# Side-chain replacements in a nanobody against an archaeal phosphatase

The target is an archaeal protein tyrosine phosphatase: MVKRILFVCSGNIHRSPTAAKMFKDRKGFEVRSAGTSFGVLNPVGAELIRWADKIFVMEEEHREIIVRRYPEAALKITVLGIEDNYYRDDPQLKAILKEKLESYFNSQ

The starting nanobody, numbered sequentially like the target, is: QLQLVESGGGLVQAGGSMRLSCAASGSIISDVMGWHRQAPGKQRELVAAIYEEQAGYDDSVKGRFTISRDNTKNTVYLQMNSLKVEDTAVYYCARIELGGGIKIYWGQGTQVTVSS

In silico complex, binder last:
Amino acid sequence: MVKRILFVCSGNIHRSPTAAKMFKDRKGFEVRSAGTSFGVLNPVGAELIRWADKIFVMEEEHREIIVRRYPEAALKITVLGIEDNYYRDDPQLKAILKEKLESYFNSQ
Amino acid sequence: QLQLVESGGGLVQAGGSMRLSCAASGSIISDVMGWHRQAPGKQRELVAAIYEEQAGYDDSVKGRFTISRDNTKNTVYLQMNSLKVEDTAVYYCARIELGGGIKIYWGQGTQVTVSS
């Protein structure tokens, strides 16, 4: 019943936590965020990959990093195409995330 | 046009083994290759996937099934051991092209029936 959504960027500091915060209270969804870079506090790993029903990554490189380690996740991943140009909760980042994701969260 | 042809399915007793093959008409070296299955009245579900040297499995088959590939033959294999009645399904080979939008190519499927 609840759809589990994972947002991924490199550092898990700005882009993916902003996305997770924006959508965490949407009915029917459970949302988390993670990072691909070495040393992040909440790294992408087997448990999160198995947990997620859908994975939104910010850039194509994030998809390639995940699929190289977890090829079973390939069909769960959508690339949003959001560059590392924004701070956490940046109003411009929020506007882009809303534009790209609102229909997904409303159609479920 | 890339084609995927599965073979190796059939009837097997529980506890037995079976090997599925999926021959592609073109190169698969840059693709995610996988096996999915669909039992009657259920949704098609992932079984295993392989990209380069890395394989991943659904928890229900981990330790029993092994996916492998031979890039020189453009062929992907699924070795199925310790088969259970619950493994009965049509097994589909999948080729997933990455980049831009994802494109998925499916084989015709091969029936695997596990009898008790």
């Amino acid at each position: 019943m609840v759809k589990r959504i994972l947002f991924v960027c490199s550092g898990n500091i700005h882009r993916s936590p902003t996305a997770a915060k924006m959508f965490k209270d949407r009915k029917g969804f459970e949302v988390r965020s993670a990072g691909t870079s070495f040393g992040v506090l909440n790294p992408v790993g087997a448990e999160l990959i198995r947990w997620a029903d859908k994975i939104f990554v910010m850039e194509e490189e994030h998809r390639e990093i995940i699929v190289r380690r977890y090829p079973e996740a390939a069909l769960k991943i959508t690339v949003l195409g959001i560059e590392d140009n924004y701070y956490r909760d940046d109003p411009q980042l929020k506007a882009i995330l809303k534009e790209k994701l609102e229909s997904y969260f409303n159609s479920q | 046009q890339l084609q995927l042809v599965e073979s190796g399915g059939g009837l097997v007793q529980a506890g037995g083994s079976m090997r599925l093959s999926c021959a592609a008409s073109g190169s698969i070296i840059s693709d995610v290759m996988g096996w999915h299955r669909q039992a009657p009245g259920k949704q098609r579900e992932l079984v295993a996937a392989i990209y380069e040297e890395q394989a991943g499995y659904d928890d229900s088959v981990k330790g029993r099934f092994t996916i492998s590939r031979d890039n020189t033959k453009n062929t992907v294999y699924l070795q199925m051991n310790s088969l259970k009645v619950e493994d009965t399904a049509v097994y589909y080979c999948a080729r997933i092209e990455l980049g831009g939008g994802i494109k998925i190519y499916w084989g015709q499927g091969t029936q695997v029936t596990v009898s008790s």

Every structure and effect on binding here comes from computation, not experiment.

1. The first candidate makes G56→K + G100→A in the starting nanobody, our baseline. G56 in CDR2 grazes target P71 and E72, and G100 in CDR3 grazes target R63. The model suggests that affinity ends up far lower. No reliable pose emerges; perhaps one of these sites lacks room for a side chain.

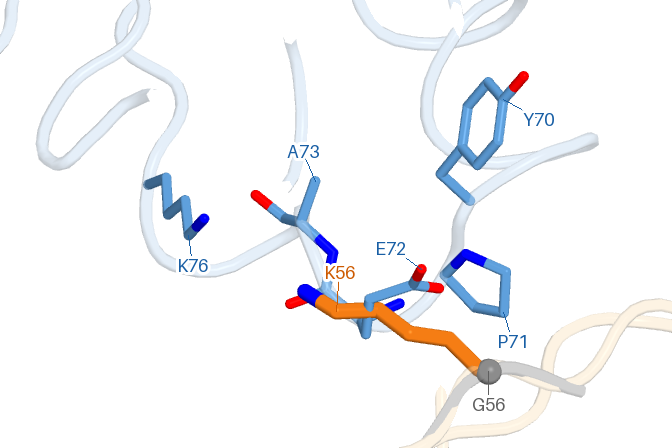
G56→K overlaid on the baseline pose near target P71 and E72, with the old residue gray, the new orange and the target's residues blue. In every panel, a dashed line is a polar contact in that particular model; the text follows the consensus of the predictions, so the two can differ.

2. L98→Q + G100→R changes a CDR3 leucine resting on target V67 and the glycine beside target R63. The candidate likely ranks far below the baseline. Its placement is uncertain, but glutamine may weaken a nonpolar contact, and arginine may repel R63.

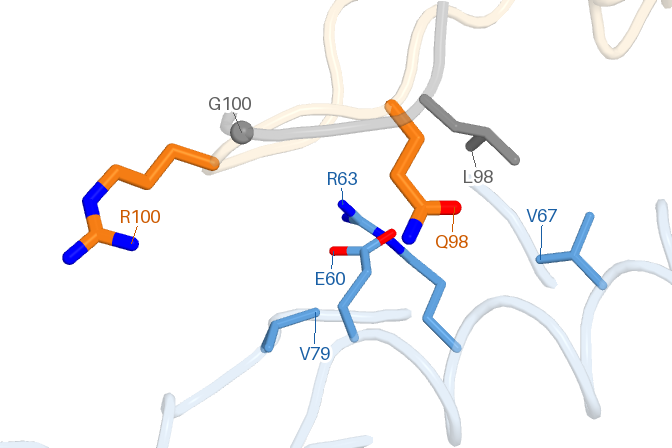
L98→Q + G100→R overlaid on the baseline pose near target R63 and V67.

3. G100→P + I102→V alters two CDR3 residues facing target R63, which the glycine brushes and the isoleucine lies against. This variant is predicted to bind far worse. There is no dependable structure to explain why, though proline could restrict this loop unfavorably.

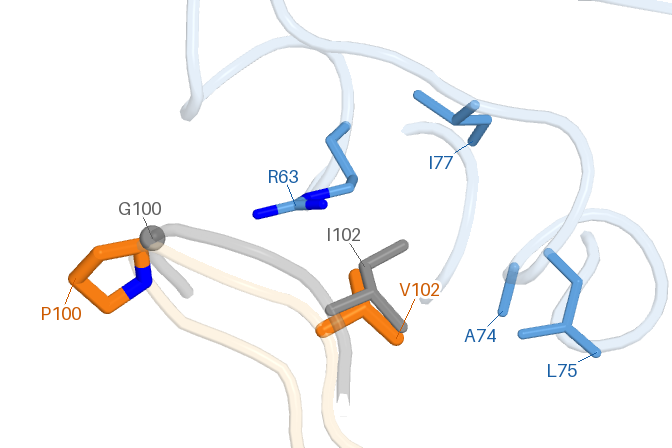
G100→P + I102→V beside target R63, A74 and L75.

4. G99→L + I104→T replaces a CDR3 glycine skimming target E60 and R63 and an isoleucine against target L75. Predicted affinity drops sharply. The model cannot place the binder with confidence; leucine may crowd the loop, or threonine's hydroxyl may suit L75 poorly.

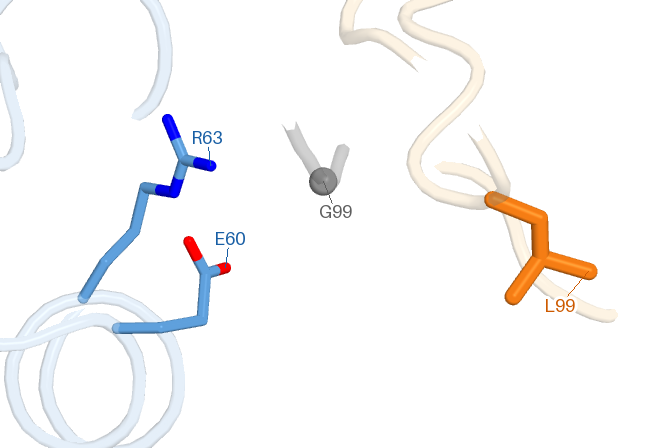
G99→L overlaid on the baseline pose near target E60 and R63.

5. V32→Y + I96→T changes the CDR1 contact with target A74 and a CDR3 contact with target L75. The expected affinity trails the baseline's by a wide margin. No clear pose results, possibly because tyrosine is too large or threonine too polar for this hydrophobic patch.

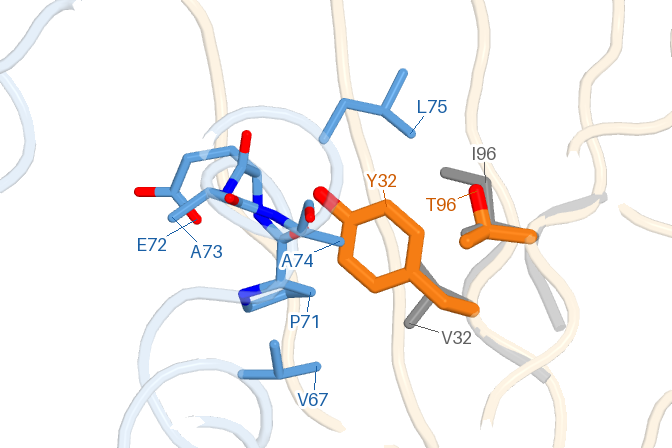
V32→Y + I96→T overlaid on the baseline pose near target A74 and L75.

6. E52→Q + G101→I replaces a CDR2 glutamate salt-bridged to target R68 and a CDR3 glycine with no lasting target contact. For this pair, the prediction is tighter binding, and it becomes the baseline. Q52 hydrogen-bonds to R68, while I101 still has no steady partner. The neutral amide may cost less to desolvate, or isoleucine may shape the loop; their contributions cannot be separated here.

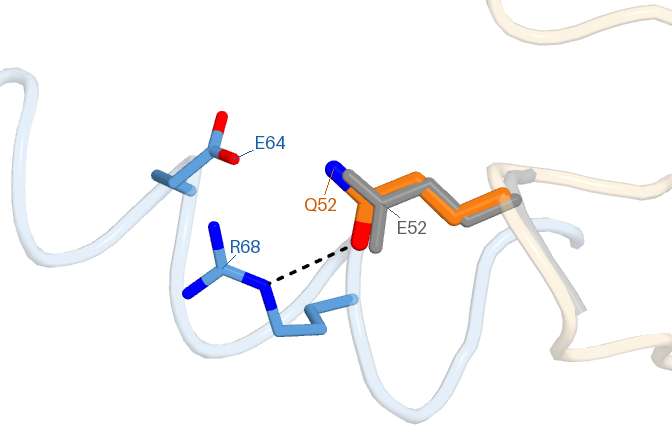
E52→Q beside target E64 and R68.

7. I96→F + L98→Y puts aromatic rings where CDR3 meets target L75 and V67, respectively. The model suggests that this leaves affinity much lower. It offers no trustworthy pose. Both rings are largely hydrophobic, so size or shape is the likelier problem.

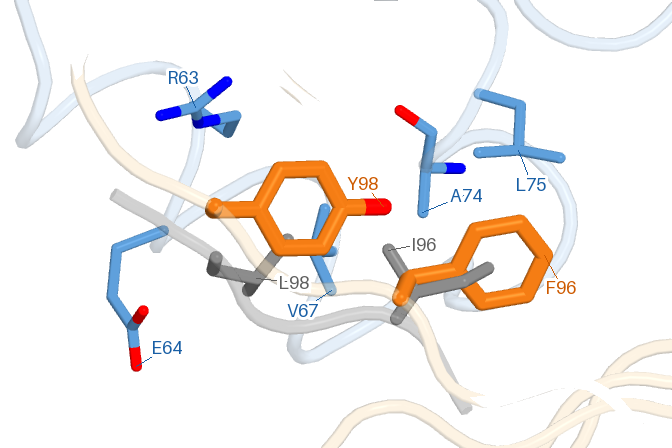
I96→F + L98→Y overlaid on the baseline pose near target V67 and L75.

8. Q52→E + I102→P changes the glutamine hydrogen-bonded to target R68 and the isoleucine against target R63. The candidate likely ranks below the baseline. E52 restores the salt bridge, while P102 only skims target R63, A74, L75 and I77. Binder I96 gains contact with A74 and the backbone of binder G100 hydrogen-bonds to R63, but binder L98 leaves target V67. That lost packing may outweigh the additions.

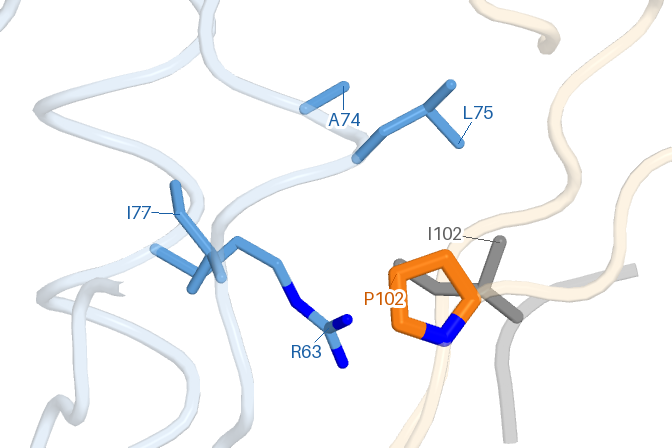
I102→P beside target R63, A74, L75 and I77.

9. A49→P + I50→V alters CDR2 where alanine sits against target P71 and isoleucine grazes it. Predicted affinity falls steeply. No convincing pose is found; proline, which lacks a backbone amide hydrogen, may disturb this strand.

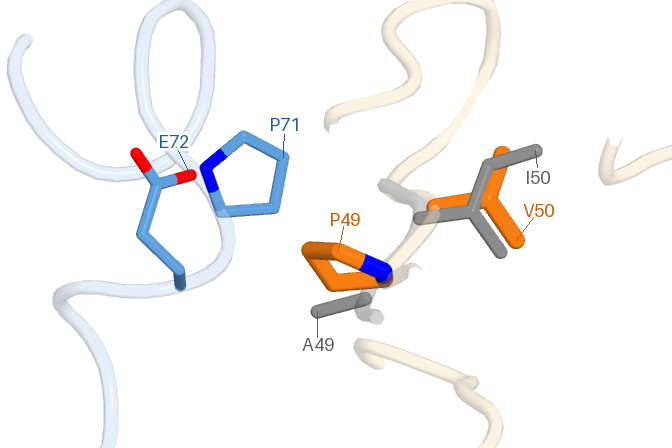
A49→P + I50→V beside target P71 and E72.

10. A49→N + Y51→V replaces that alanine on target P71 and a CDR2 tyrosine, which in this baseline hydrogen-bonds to target E64 and lies across E64, V67, R68 and P71. The computed affinity falls far short of the baseline's. The binding geometry is unresolved. Valine probably cannot span the tyrosine's footprint, and asparagine may crowd P71.

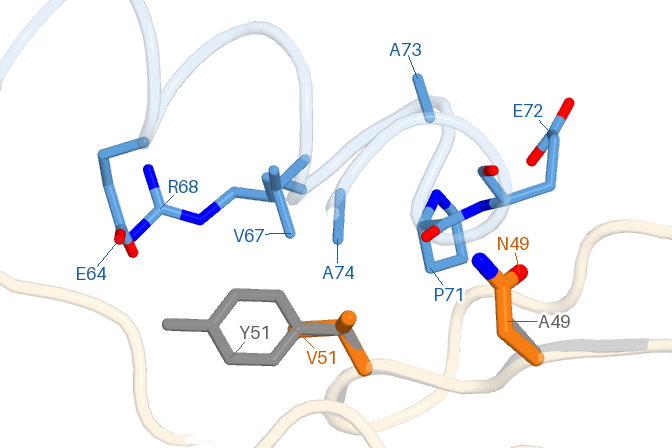
A49→N + Y51→V overlaid on the baseline pose near target E64, V67, R68 and P71.

11. Y51→K + Q54→W + G56→K changes the same tyrosine, a glutamine lying on target R68, R69 and P71, and the glycine near target P71 and E72. Here the prediction is far looser binding, with no reliable pose. Lysine at 51 would bring positive charge toward R68, and the other replacements add bulk that may not fit.

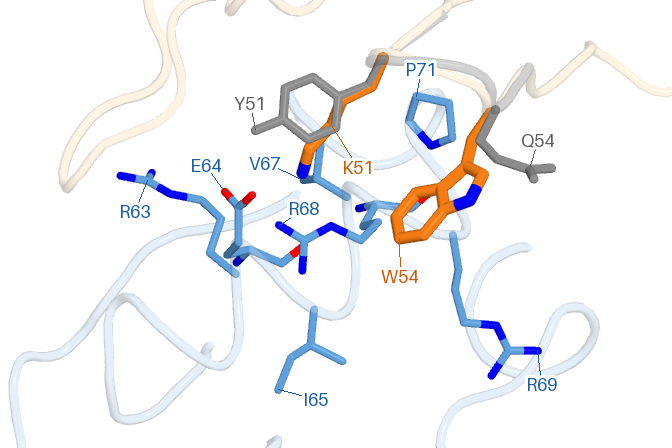
Y51→K + Q54→W overlaid on the baseline pose near target E64, R68, R69 and P71.

12. V32→A + Y51→H + Y57→L shrinks the valine on target A74, the tyrosine reaching from target E64 to P71, and a CDR2 tyrosine brushing target E72. The variant is expected to bind much worse. Its position is uncertain, but smaller side chains plausibly leave gaps.

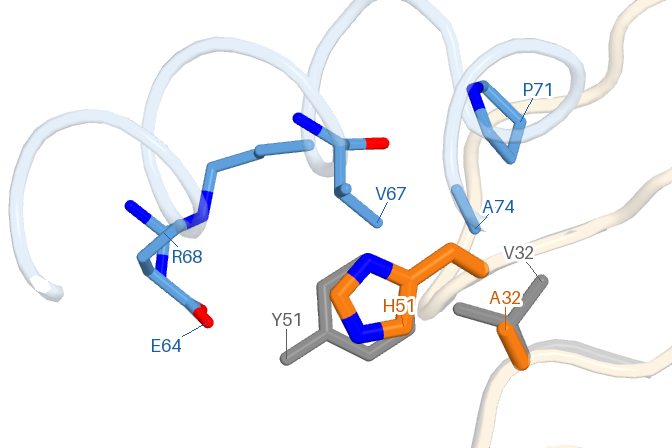
V32→A + Y51→H overlaid on the baseline pose near target E64, P71 and A74.

13. Q52→E + Q54→R puts charges in place of the glutamine hydrogen-bonded to target R68 and the one covering target R68, R69 and P71. Predicted affinity goes down. E52 regains its salt bridge, but R54 keeps only the P71 contact, and binder Y51 loses its hydrogen bond to target E64. Again, the salt bridge seems not to offset losses elsewhere.

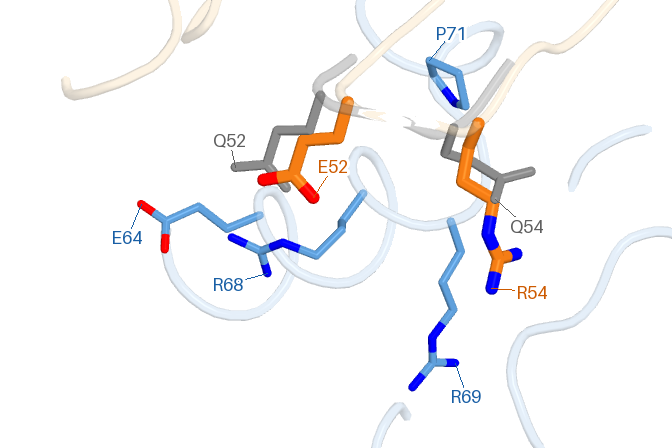
Q52→E + Q54→R beside target E64, R68, R69 and P71.

14. G100→P + I102→V returns, now alongside Q52 and I101. G100 grazes target E60 and R63, and I102 rests on R63. The candidate likely ranks above the baseline, and takes its place. P100 and V102 touch the target only lightly, but binder L98 now also leans on R63. The same pair fared far worse in candidate 3, so context matters: with neighboring I101, proline may hold the loop in a more useful shape.

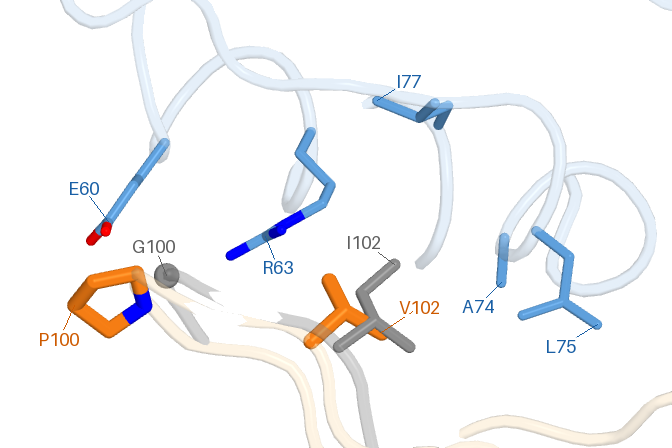
G100→P + I102→V beside target E60, R63 and L75.

15. Q54→R + A55→G + P100→S changes the glutamine on target R68, R69 and P71, a CDR2 alanine brushing P71, and the proline near target E60 and R63. The predicted affinity roughly equals that of the baseline, which is kept. R54 lies against R69 and P71 and hydrogen-bonds to the R69 backbone, though repulsion between the arginines may cancel the benefit. G55 still brushes P71, and S100 grazes only E60.

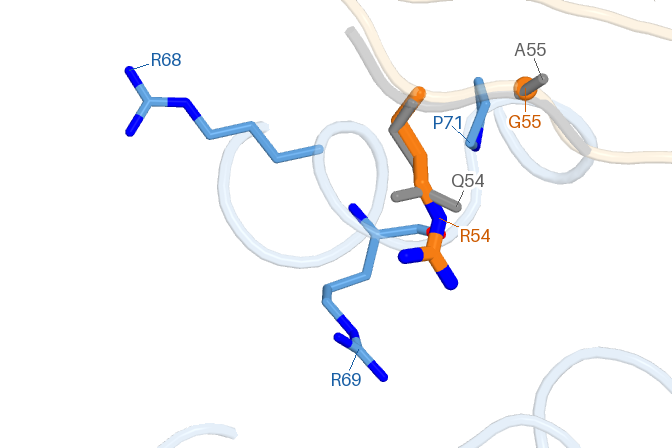
Q54→R + A55→G beside target R68, R69 and P71.

16. Y51→Q + L98→Y replaces the tyrosine bonded to target E64 and the leucine on target R63 and V67. The model suggests that affinity is left far lower. No firm pose emerges. Both original residues touch V67, so removing one ring and adding another may spoil the fit around it.

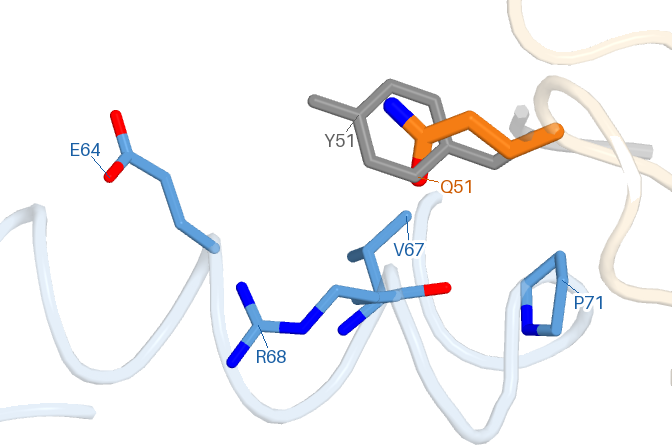
Y51→Q overlaid on the target-facing site beside target E64, V67, R68 and P71.

17. L98→N + G99→Q changes that leucine and a glycine whose backbone now hydrogen-bonds to target R63. The candidate likely ranks far below the baseline. Its contacts cannot be read reliably; asparagine offers less nonpolar surface, and glutamine may disfavor a bend that glycine allows.

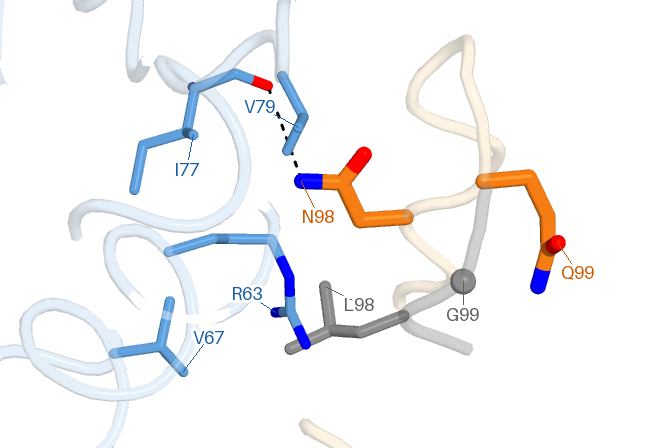
L98→N + G99→Q beside target R63 and V67.

18. I29→S + A55→G + I104→V alters a CDR1 isoleucine with no steady target partner, the alanine grazing target P71, and the isoleucine on target L75. The variant is predicted to bind better, and all three replacements are carried forward. S29 remains without a partner, G55 still grazes P71, and V104 only brushes L75. These contacts do not explain the gain.

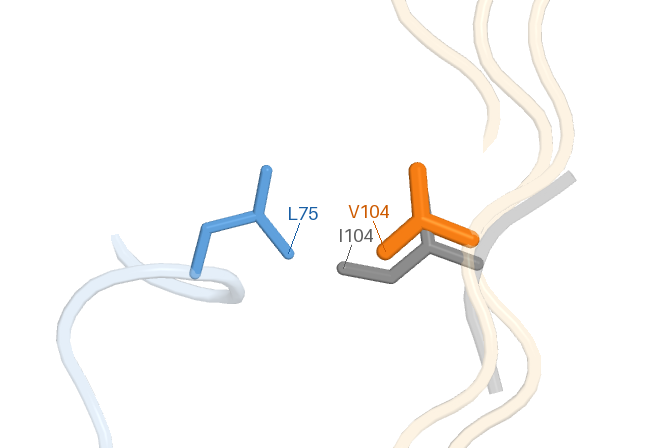
I104→V beside target L75.

19. I50→D + G56→Q + I96→V changes an isoleucine skimming target P71, the glycine near target P71 and E72, and the isoleucine on target L75. Predicted affinity drops greatly. The binder adopts a different pose, with Q56 against E72, V96 against target A74 and L75, and D50 making no lasting contact. Charge at 50 or bulk at 56 may unsettle the original fit.

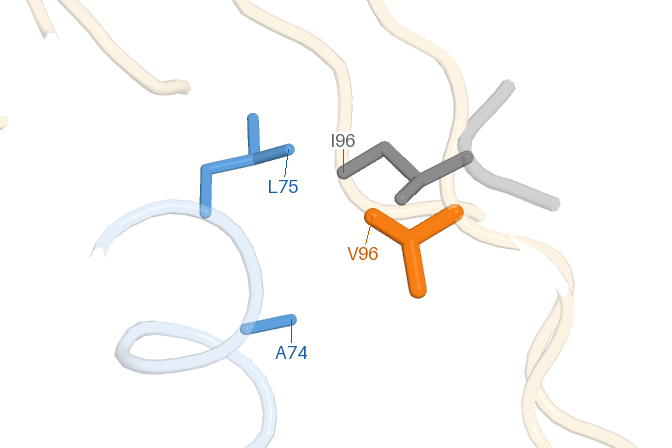
I96→V beside target A74 and L75.

The best design is candidate 18, predicted to bind far better than the start. It carries I29→S + E52→Q + A55→G + G100→P + G101→I + I102→V + I104→V, and its interface is modelled with confidence.

Its sequence is: QLQLVESGGGLVQAGGSMRLSCAASGSISSDVMGWHRQAPGKQRELVAAIYQEQGGYDDSVKGRFTISRDNTKNTVYLQMNSLKVEDTAVYYCARIELGPIVKVYWGQGTQVTVSS

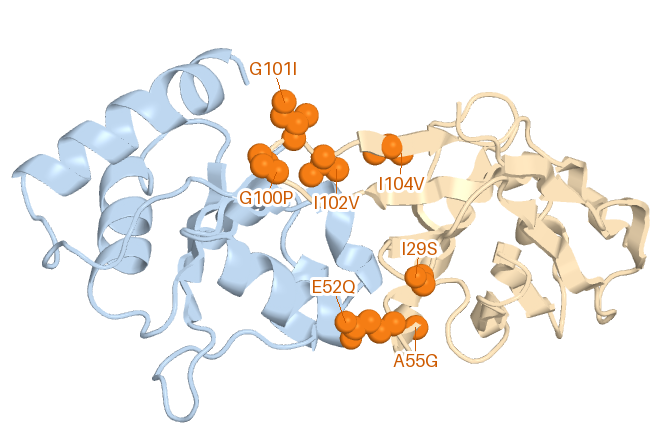
The final complex, with the target pale blue, the binder pale orange and side chains that differ from the start as orange spheres.

The predictions favor a binder that fits closely along the target's helical surface from R63 to L75. In CDR2, that means a tyrosine at 51 to hydrogen-bond with target E64 and cover V67, R68 and P71, glutamine at 54 across R68, R69 and P71, and small residues at 49 and 56. Medium-sized aliphatic side chains supply the other packing: binder V32 on target A74, I96 on L75, L98 on R63 and V67, and framework L46 on E72. Binder G99 adds a backbone hydrogen bond to target R63, and binder D59, never varied, forms a salt bridge with target R50.

The favored designs also have neutral glutamine at 52 and proline, isoleucine and valine at 100 to 102, although no replacement is tested alone. The predictions argue against replacing Y51, putting aromatic or polar side chains at 96 or 98, and enlarging A49, G56 or G99. Nor do they reward an extra salt bridge or hydrogen bond when packing is lost elsewhere.